The starting design is a 124-residue nanobody that sits with all three CDR loops against the strands and loops of a PepSY domain-containing protein from Capnocytophaga.

Target sequence: MDYNSTKKHTQKWQWEIMRKSKYLKTLILVMCLFLISCKTMSYKQIQAISCTCNDTILQADKKLPIPPPGRIKNDSLDISVSNWYREKGNEGYLKYIDNLKTNERKMIYYDLGGNIKESLLSIPYEFIGRKFSFDESGNIKEIINHDEGWNICAFQALAIAKKRAGNNYYKEDVLDPLWQIRKTKLKDKDIWVVHYSNKKYKTISLYIDRNTGKIVKRVKH

Starting design: QVQLVESGGGLVQTGDSLRLSCAASGRTVFIRSMGWFRQAPGKERELVAAIDWSLGNAYYADFAKGRFTISRDNAKNMLYLRMSSLKPEDTAVYYCAASLKRTIIQTAEDVSYWGQGTQVTVSS

Structure prediction before any mutation:
Amino acid sequence: MDYNSTKKHTQKWQWEIMRKSKYLKTLILVMCLFLISCKTMSYKQIQAISCTCNDTILQADKKLPIPPPGRIKNDSLDISVSNWYREKGNEGYLKYIDNLKTNERKMIYYDLGGNIKESLLSIPYEFIGRKFSFDESGNIKEIINHDEGWNICAFQALAIAKKRAGNNYYKEDVLDPLWQIRKTKLKDKDIWVVHYSNKKYKTISLYIDRNTGKIVKRVKH
Amino acid sequence: QVQLVESGGGLVQTGDSLRLSCAASGRTVFIRSMGWFRQAPGKERELVAAIDWSLGNAYYADFAKGRFTISRDNAKNMLYLRMSSLKPEDTAVYYCAASLKRTIIQTAEDVSYWGQGTQVTVSS
């Protein structure tokens, strides 16, 4: 047997083993990056989520008919009026305008005469958008912006959480909504938290940076 | 999946005050509203007061306005009812209630979970 032929054959075989190993390592890396991409939103994807919320005051909302109208509900909207009471001499009516597509709840407070006092907006379980306070003439007295300092809005935070969960969430009709979003603190910093149930019926909490949208903590309860 | 335990009931005199407490445990992060109901002997269970759990809006039955105050401590998962100027007609079993639904508790049909109840008896 030729020594040069045998050595050349051995080097070729070692090179092919190294190629296959490098190809396999590359394939594993690509699969890992694909799996990570399935669970995270890019900056471009986050920016595509609209933060526009419906905190607008309609002229028709400045006065509530007395007695208040009955509930109006269809597939997009649920409007109801109930009483509110804070203390003796400080009571009236509360109108809920629920957007069933976005889960936004506009809350309009009226005095007993149906004059507007306050309007604010929530997405379960948190205030968003602008709060309006009104004087006795129905003019705006004060505006408070609940979104001040939150570069990632509630809708973006919810989308980030849903992307992270993928299909691993429990659909249960008794929960309305399935996703709870709140402003909270983590190590004294303001942060989003989103709660949901996974398919093993465990509560998952995702903590999302209000500036970057990065998930910085995940808790399974 | 939510457990509710009431405390603070008892026997008191007309004009007295009482504070009822309700401890919530289990899957409490999904609670949308909580409230107090009462049931007197021979009567139907009726709303006393309810509160939006996150937003804090409070609602009262007419008989409770000015005399009763509902409050909550979300961090401790505690619901309270302060009752003052108690009358013999306030004698009932008082029930803690929780709802996971978007609809704020107004009737018993809105309730997802009930407590065991606590007896309040107001003597003459």
């Amino acid at each position: 047997m030729d020594y040069n032929s045998t050595k050349k054959h051995t080097q070729k075989w070692q090179w092919e083993i190294m190629r296959k190993s490098k190809y396999l390592k590359t394939l594993i890396l690509v699969m890992c990056l694909f799996l990570i991409s399935c669970k995270t939103m890019s900056y471009k994807q986050i920016q595509a989520i609209s933060c526009t919320c419906n905190d607008t005051i309609l002229q028709a909302d400045k006065k509530l008919p007395i007695p208040p109208p009955g509930r109006i509900k269809n597939d997009s909207l649920d409007i109801s009026v109930s009483n509110w009471y804070r203390e003796k001499g400080n009571e009236g009516y509360l109108k809920y305008i629920d957007n069933l597509k976005t889960n936004e709840r506009k809350m309009i407070y009226y005095d007993l005469g149906g004059n507007i006092k306050e309007s604010l907006l929530s997405i379960p379980y948190e205030f968003i958008g602008r709060k309006f306070s009104f004087d006795e003439s129905g003019n705006i007295k004060e505006i408070i912006n609940h979104d001040e300092g939150w570069n990632i809005c509630a809708f973006q935070a919810l989308a980030i959480a849903k992307k992270r969960a993928g299909n691993n969430y429990y659909k249960e009709d008794v929960l309305d909504p399935l996703w709870q979003i709140r402003k909270t603190k983590l190590k004294d910093k303001d942060i989003w938290v989103v709660h949901y149930s996974n398919k093993k019926y465990k509560t998952i909490s995702l903590y999302i940076d209000r500036n970057t949208g990065k998930i910085v903590k995940r808790v399974k309860h | 999946q939510v457990q509710l335990v009431e405390s603070g009931g008892g026997l008191v005199q007309t004009g007295d005050s009482l504070r009822l407490s309700c401890a919530a445990s289990g899957r409490t992060v999904f609670i949308r509203s909580m409230g107090w109901f009462r049931q007197a002997p021979g009567k139907e269970r009726e709303l006393v007061a309810a509160i939006d759990w996150s937003l804090g809006n409070a609602y009262y039955a007419d008989f409770a306005k000015g005399r009763f105050t509902i409050s909550r401590d979300n961090a401790k998962n505690m619901l309270y009812l302060r009752m003052s100027s108690l009358k013999p007609e306030d004698t009932a079993v008082y029930y803690c209630a929780a709802s996971l639904k978007r609809t704020i508790i107004q009737t018993a049909e809105d309730v997802s979970y009930w407590g065991q109840g606590t007896q309040v008896t107001v003597s003459s």

All structures here are modelled, and every binding outcome is a prediction drawn from them, not a measurement. Numbering runs sequentially along each chain, without an antibody scheme.

In the binder's CDR1, R27 forms a salt bridge with target E172, V29 meets target H195, and F30 lies against target L175, H195, Y196 and T203. Binder R32 and, in CDR2, S54 both touch target Y125. The rest of CDR2 and the adjoining framework reach target N83, Y85 and Y96. In CDR3, L100 rests on target L175, R102 lies among mixed charges, and I104 meets target Y96. Each trial mutates the best design so far, called the incumbent.

## Trial 1

The mutations are I to V at position 31 and Y to E at position 59. All told, the variant is predicted to bind much more weakly than the starting design, which remains the incumbent.

Binder I31 only grazes target Y125, while Y59 rests on target N83. Trading an aromatic ring for a negative charge may be costly, but the variant cannot be placed reliably on the target, so no new contacts support this inference.

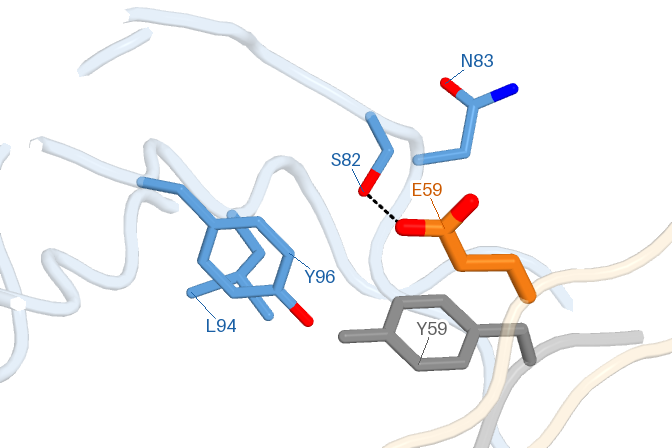
Y to E at position 59, with the old side chain gray, the new one orange, and target S82, N83, L94 and Y96 blue. Each close-up shows one of several predicted models, with close polar atoms joined by dashes; the discussion ignores those that don't recur across predictions.

## Trial 2

This trial combines R to A at position 32 with S to W at position 54. Versus the incumbent, the variant is predicted to be the stronger binder, and both mutations are carried forward.

Alanine keeps the contact with target Y125 and removes a positive charge near target R105, at the cost of a hydrogen bond to the target D176 backbone. Tryptophan replaces serine's hydrogen bond to target R182 with packing against that residue, and still touches Y125. Less repulsion and a broader contact surface may both contribute.

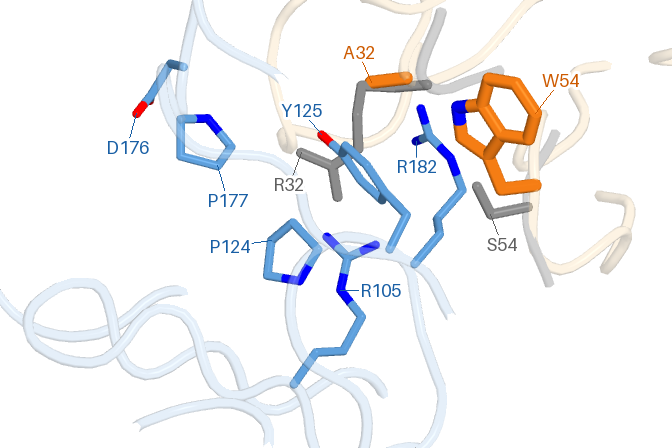
R to A at position 32 and S to W at position 54, near target R105, Y125, D176 and R182.

## Trial 3

The mutations are A to N at position 32 and Q to F at position 106. One would expect this variant to bind far more weakly than the incumbent, so it is dropped.

Asparagine adds a hydrogen bond to target Y125, and position 106 makes no lasting contact in either form. Elsewhere, binder W54 moves off target R182, and binder R27 and N57 lose hydrogen bonds. The cost may lie in this rearrangement.

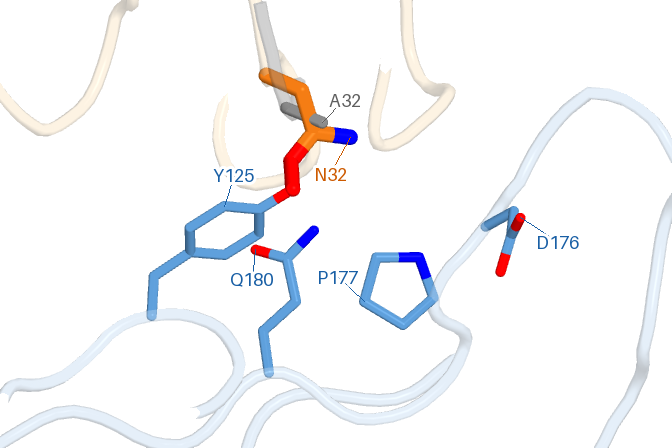
A to N at position 32, near target Y125, D176, P177 and Q180.

## Trial 4

Here V to L at position 29 accompanies A to N at position 32. The variant loses predicted affinity, and the incumbent stays.

Leucine keeps target H195 and reaches H221, but valine's backbone hydrogen bond to target R182 disappears. Asparagine now only brushes target Y125, and binder K101 leaves target V174 and D176. Either mutation could be responsible.

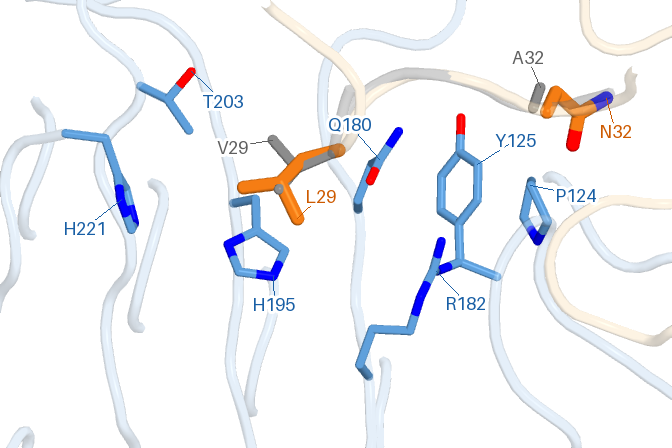
V to L at position 29 and A to N at position 32, near target Y125, R182, H195 and H221.

## Trial 5

The mutations are A to W at position 58 and L to W at position 100. All told, the modelled variant binds much more weakly and is set aside.

Binder W58 finds target R86, while W100 covers target V174, L175 and D176 but lacks leucine's backbone pairing with D176. Binder R27 also loses its salt bridge to target E172. The added bulk seems to buy surface contact at the expense of precise polar geometry.

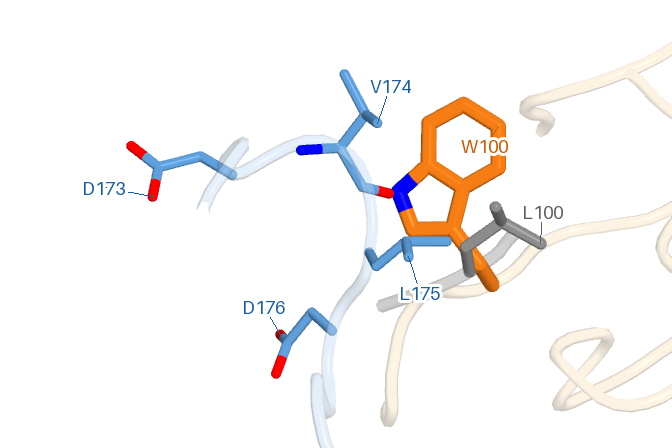
L to W at position 100, near target D173, V174, L175 and D176.

## Trial 6

This trial pairs V to H at position 29 with D to Y at position 52. Versus the incumbent, the variant is computed to be by far the weaker binder, and neither mutation is kept.

Histidine reaches target H221, and its backbone bonds to target Q180 instead of R182. Binder Y52 gains a hydrogen bond to target Y96 as binder N57 loses its own. The whole binder shifts and the salt bridge to target E172 breaks, suggesting that the larger side chains fit the earlier pose poorly.

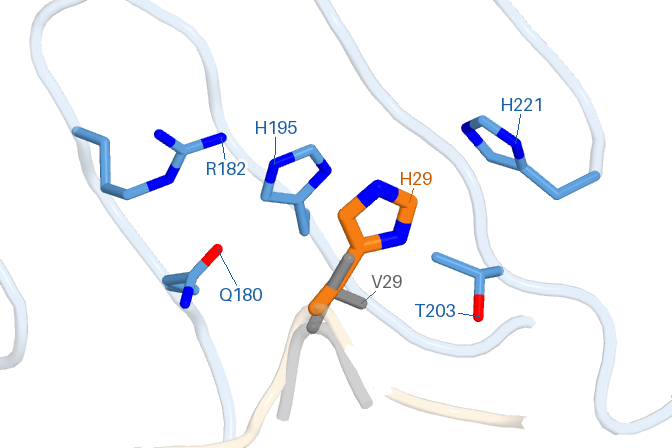
V to H at position 29, near target Q180, R182, H195 and H221.

## Trial 7

The mutations are V to H at position 29 and W to G at position 54. One would expect the variant to bind more weakly than the incumbent, which is retained.

Histidine adds contacts with target Q180, T203 and H221. Glycine, lacking a side chain, gives up tryptophan's packing on target R182 and scarcely reaches Y125. That loss plausibly outweighs the gains, although histidine may carry its own penalty.

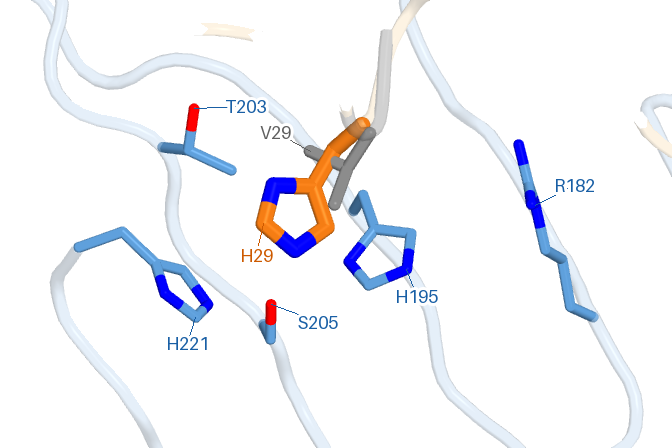
V to H at position 29, near target R182, H195, T203 and H221.

## Trial 8

Here F to W at position 30 joins R to K at position 102. The variant suffers a large loss of predicted affinity and is discarded.

Both mutations preserve chemical class while altering shape. Tryptophan hydrogen-bonds to target T203 and reaches L178, but leaves L175, Q180 and S197. Binder R102 has backbone hydrogen bonds to target R105 and D176, whereas lysine holds no stable contact. Positive charge alone appears insufficient to seat this part of CDR3.

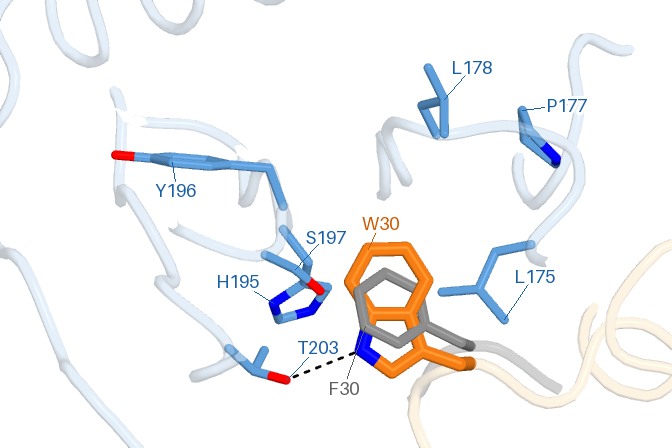
F to W at position 30, near target L175, L178, H195, Y196 and T203.

## Trial 9

The mutations are R to N at position 27 and V to N at position 29. All told, predicted binding is weaker, and the incumbent stands.

Short, neutral N27 cannot reproduce arginine's salt bridge to target E172, and the hydrogen bonds to target S197 and T203 go too. Binder N29 bonds to target T203 but abandons H195. The new polar contact apparently fails to repay the lost charge pairing and packing.

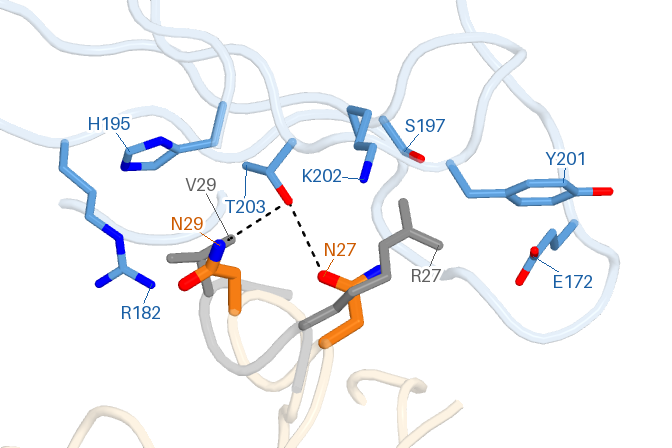
R to N at position 27 and V to N at position 29, near target E172, H195, S197 and T203.

## Trial 10

This trial combines V to L at position 29 with Y to L at position 113. Versus the incumbent, the variant is expected to be the weaker binder and is not kept.

Binder L29 still touches target H195 but loses the backbone bond to target R182, and nearby binder R27 parts from target E172 and T203. Position 113 gives up only a glancing contact with target V174. As in trial 4, leucine may unsettle CDR1, though it is not tested alone.

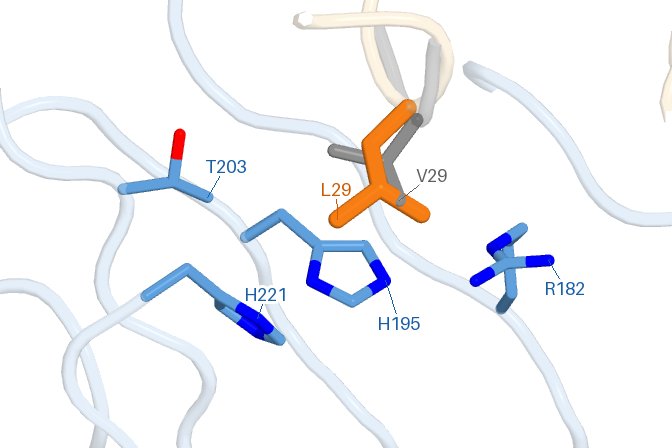
V to L at position 29, near target R182, H195, T203 and H221.

## Trial 11

The single mutation is F to N at position 30. One would expect far weaker binding than with the incumbent, which stays.

Phenylalanine fills a site formed by target L175, Q180, H195, Y196, S197 and T203. With asparagine, no dependable binding pose emerges. A small polar amide probably cannot replace the ring's broad nonpolar surface.

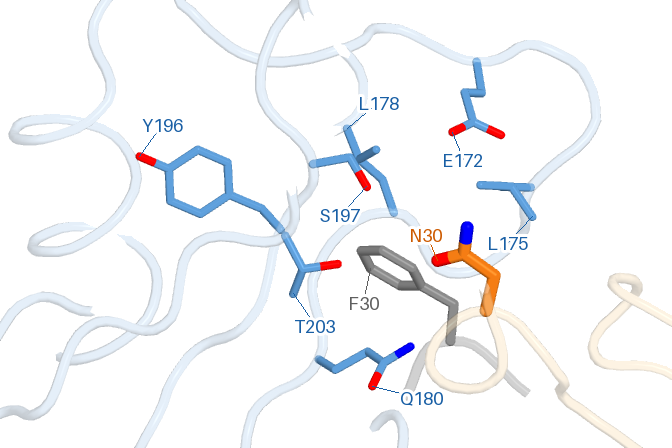
F to N at position 30, near target L175, Q180, Y196, S197 and T203.

## Trial 12

The mutation is F to S at position 30. The variant loses much of its predicted affinity and is dropped.

Serine only skims target L175 and Q180, leaving the rest of the site untouched. Binder V29 also loses target H195, and binder K101 loses target V174 and D176. The phenyl ring thus appears to be an anchor that helps position other contacts.

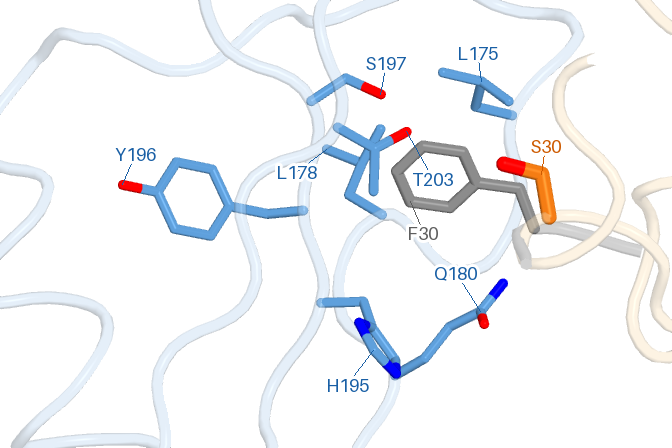
F to S at position 30, near target L175, Q180, H195 and Y196.

## Trial 13

The mutations are Y to F at position 59 and I to P at position 104. All told, the variant is predicted to bind more strongly, and it becomes the incumbent.

Without its hydroxyl, position 59 loses a hydrogen bond to target Y96, but the ring keeps target S82 and adds L94. Proline rests on target Y96 as isoleucine does, and binder N57 gains a hydrogen bond to target Y109. Proline restricts the backbone and may hold CDR3 in a suitable shape, but this trial cannot divide the credit.

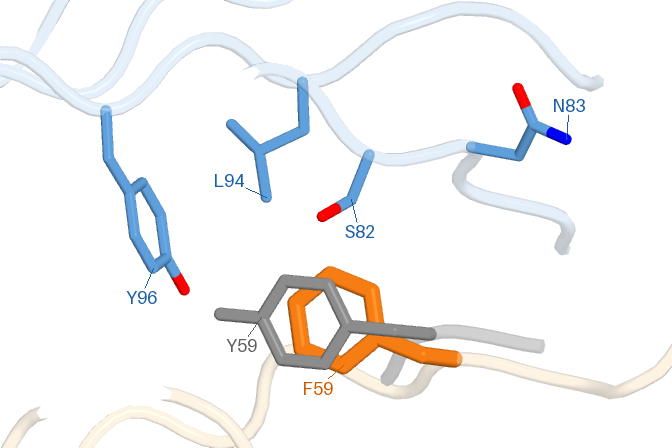
Y to F at position 59, near target S82, N83, L94 and Y96.

## Trial 14

The mutation is T to R at position 103. Versus the incumbent, the variant is predicted to be about an equally good binder, so threonine stays.

Threonine makes no persistent contact, and arginine comes close to the similarly charged target R71. Any repulsion seems minor, perhaps because water screens the charges.

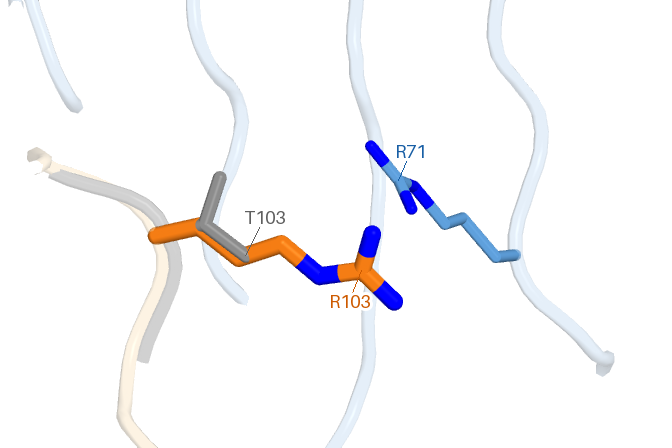
T to R at position 103, near target R71.

## Trial 15

Here W to F at position 54 accompanies R to Y at position 102. One would expect this variant to bind much more weakly than the incumbent, and it is set aside.

The smaller ring at position 54 keeps target Y125 but loses R182. Binder Y102 retains the backbone bonds to target R105 and D176 and adds contacts with target S122, P124 and P177, while giving up arginine's hydrogen bonds to target N103. These mixed changes do not readily explain so large a drop.

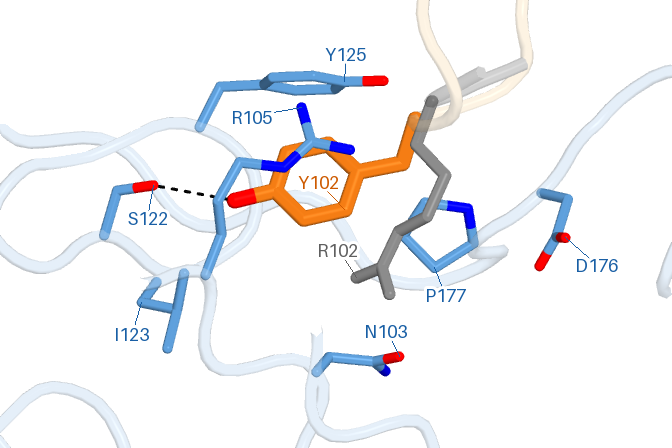
R to Y at position 102, near target N103, R105, S122, Y125 and D176.

## Trial 16

The mutation is F to Y at position 59, a return to the starting residue. The variant gains predicted affinity and becomes the incumbent.

Tyrosine lies against target S82 and Y96 instead of S82 and L94. Around it, binder D52 gains a hydrogen bond to target Y96, and binder Y60 pairs its backbone with target N83, suggesting a better-seated CDR2. This design differs from that of trial 2 only by P104, so the gain in trial 13 can now be attributed to proline.

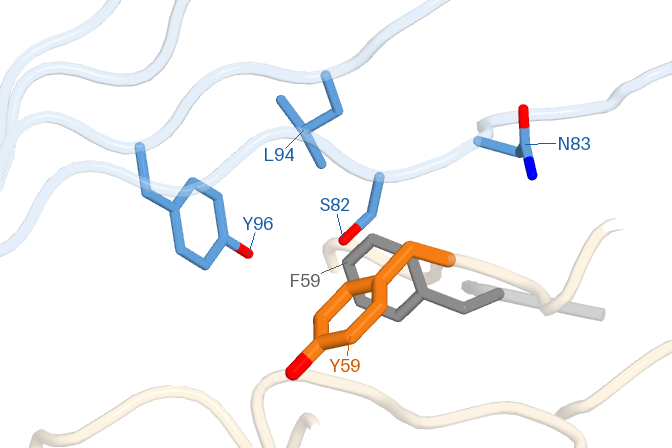
F to Y at position 59, near target S82, N83, L94 and Y96.

## Trial 17

The mutations are V to W at position 29 and Y to W at position 113. All told, computed binding is far weaker, and the incumbent is unchanged.

Binder W29 still touches target H195 and T203, but W113 loses tyrosine's contact with target V174. The pose shifts, separating binder R27 from target E172 and binder F30 from target L175 and Y196. Bulk at position 29 may be levering the neighbouring anchor out of place.

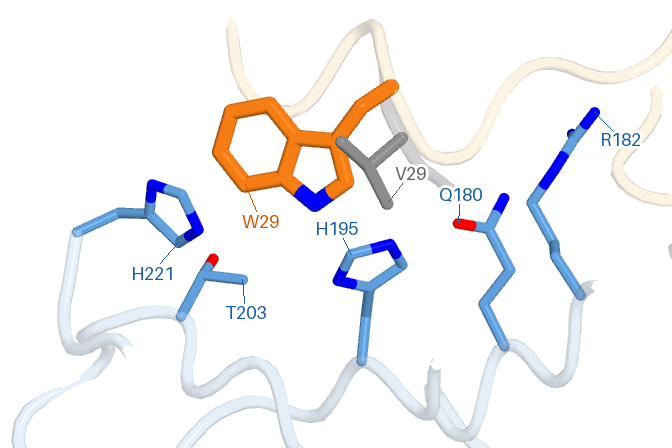
V to W at position 29, near target Q180, R182, H195 and T203.

## The final design

The best design is the one from trial 16: QVQLVESGGGLVQTGDSLRLSCAASGRTVFIASMGWFRQAPGKERELVAAIDWWLGNAYYADFAKGRFTISRDNAKNMLYLRMSSLKPEDTAVYYCAASLKRTPIQTAEDVSYWGQGTQVTVSS

It carries R to A at position 32, S to W at position 54 and I to P at position 104. Its interface is modelled with confidence, and it is predicted to bind far more strongly than the starting design.

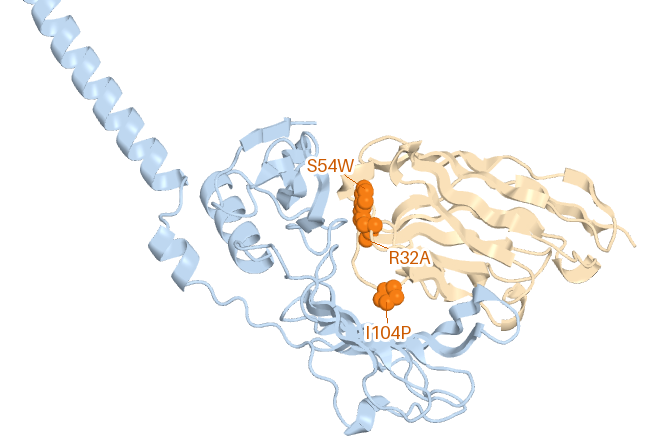
The final complex, with the target pale blue, the binder pale orange and the side chains that differ from the start as orange spheres.

## What the target wants

The predictions most clearly favor phenylalanine at binder position 30, set against target L175, H195 and Y196. Beside it they favor arginine at 27 to pair with target E172, and compact valine at 29. Around target Y125, they prefer the combination of small, uncharged alanine at 32 and broad tryptophan at 54. Near target Y96, they favor tyrosine over phenylalanine at 59 and proline over isoleucine at 104. Binder L100 and R102 hold CDR3 against the backbone of target D176, though their value, like that of R27 and V29, is inferred from paired mutations.

The predictions argue against small polar residues at position 30 and, less directly, against extra bulk at 29 or 100 and lysine or tyrosine at 102. They also disfavor new contacts won by displacing binder F30 or breaking the salt bridge to target E172.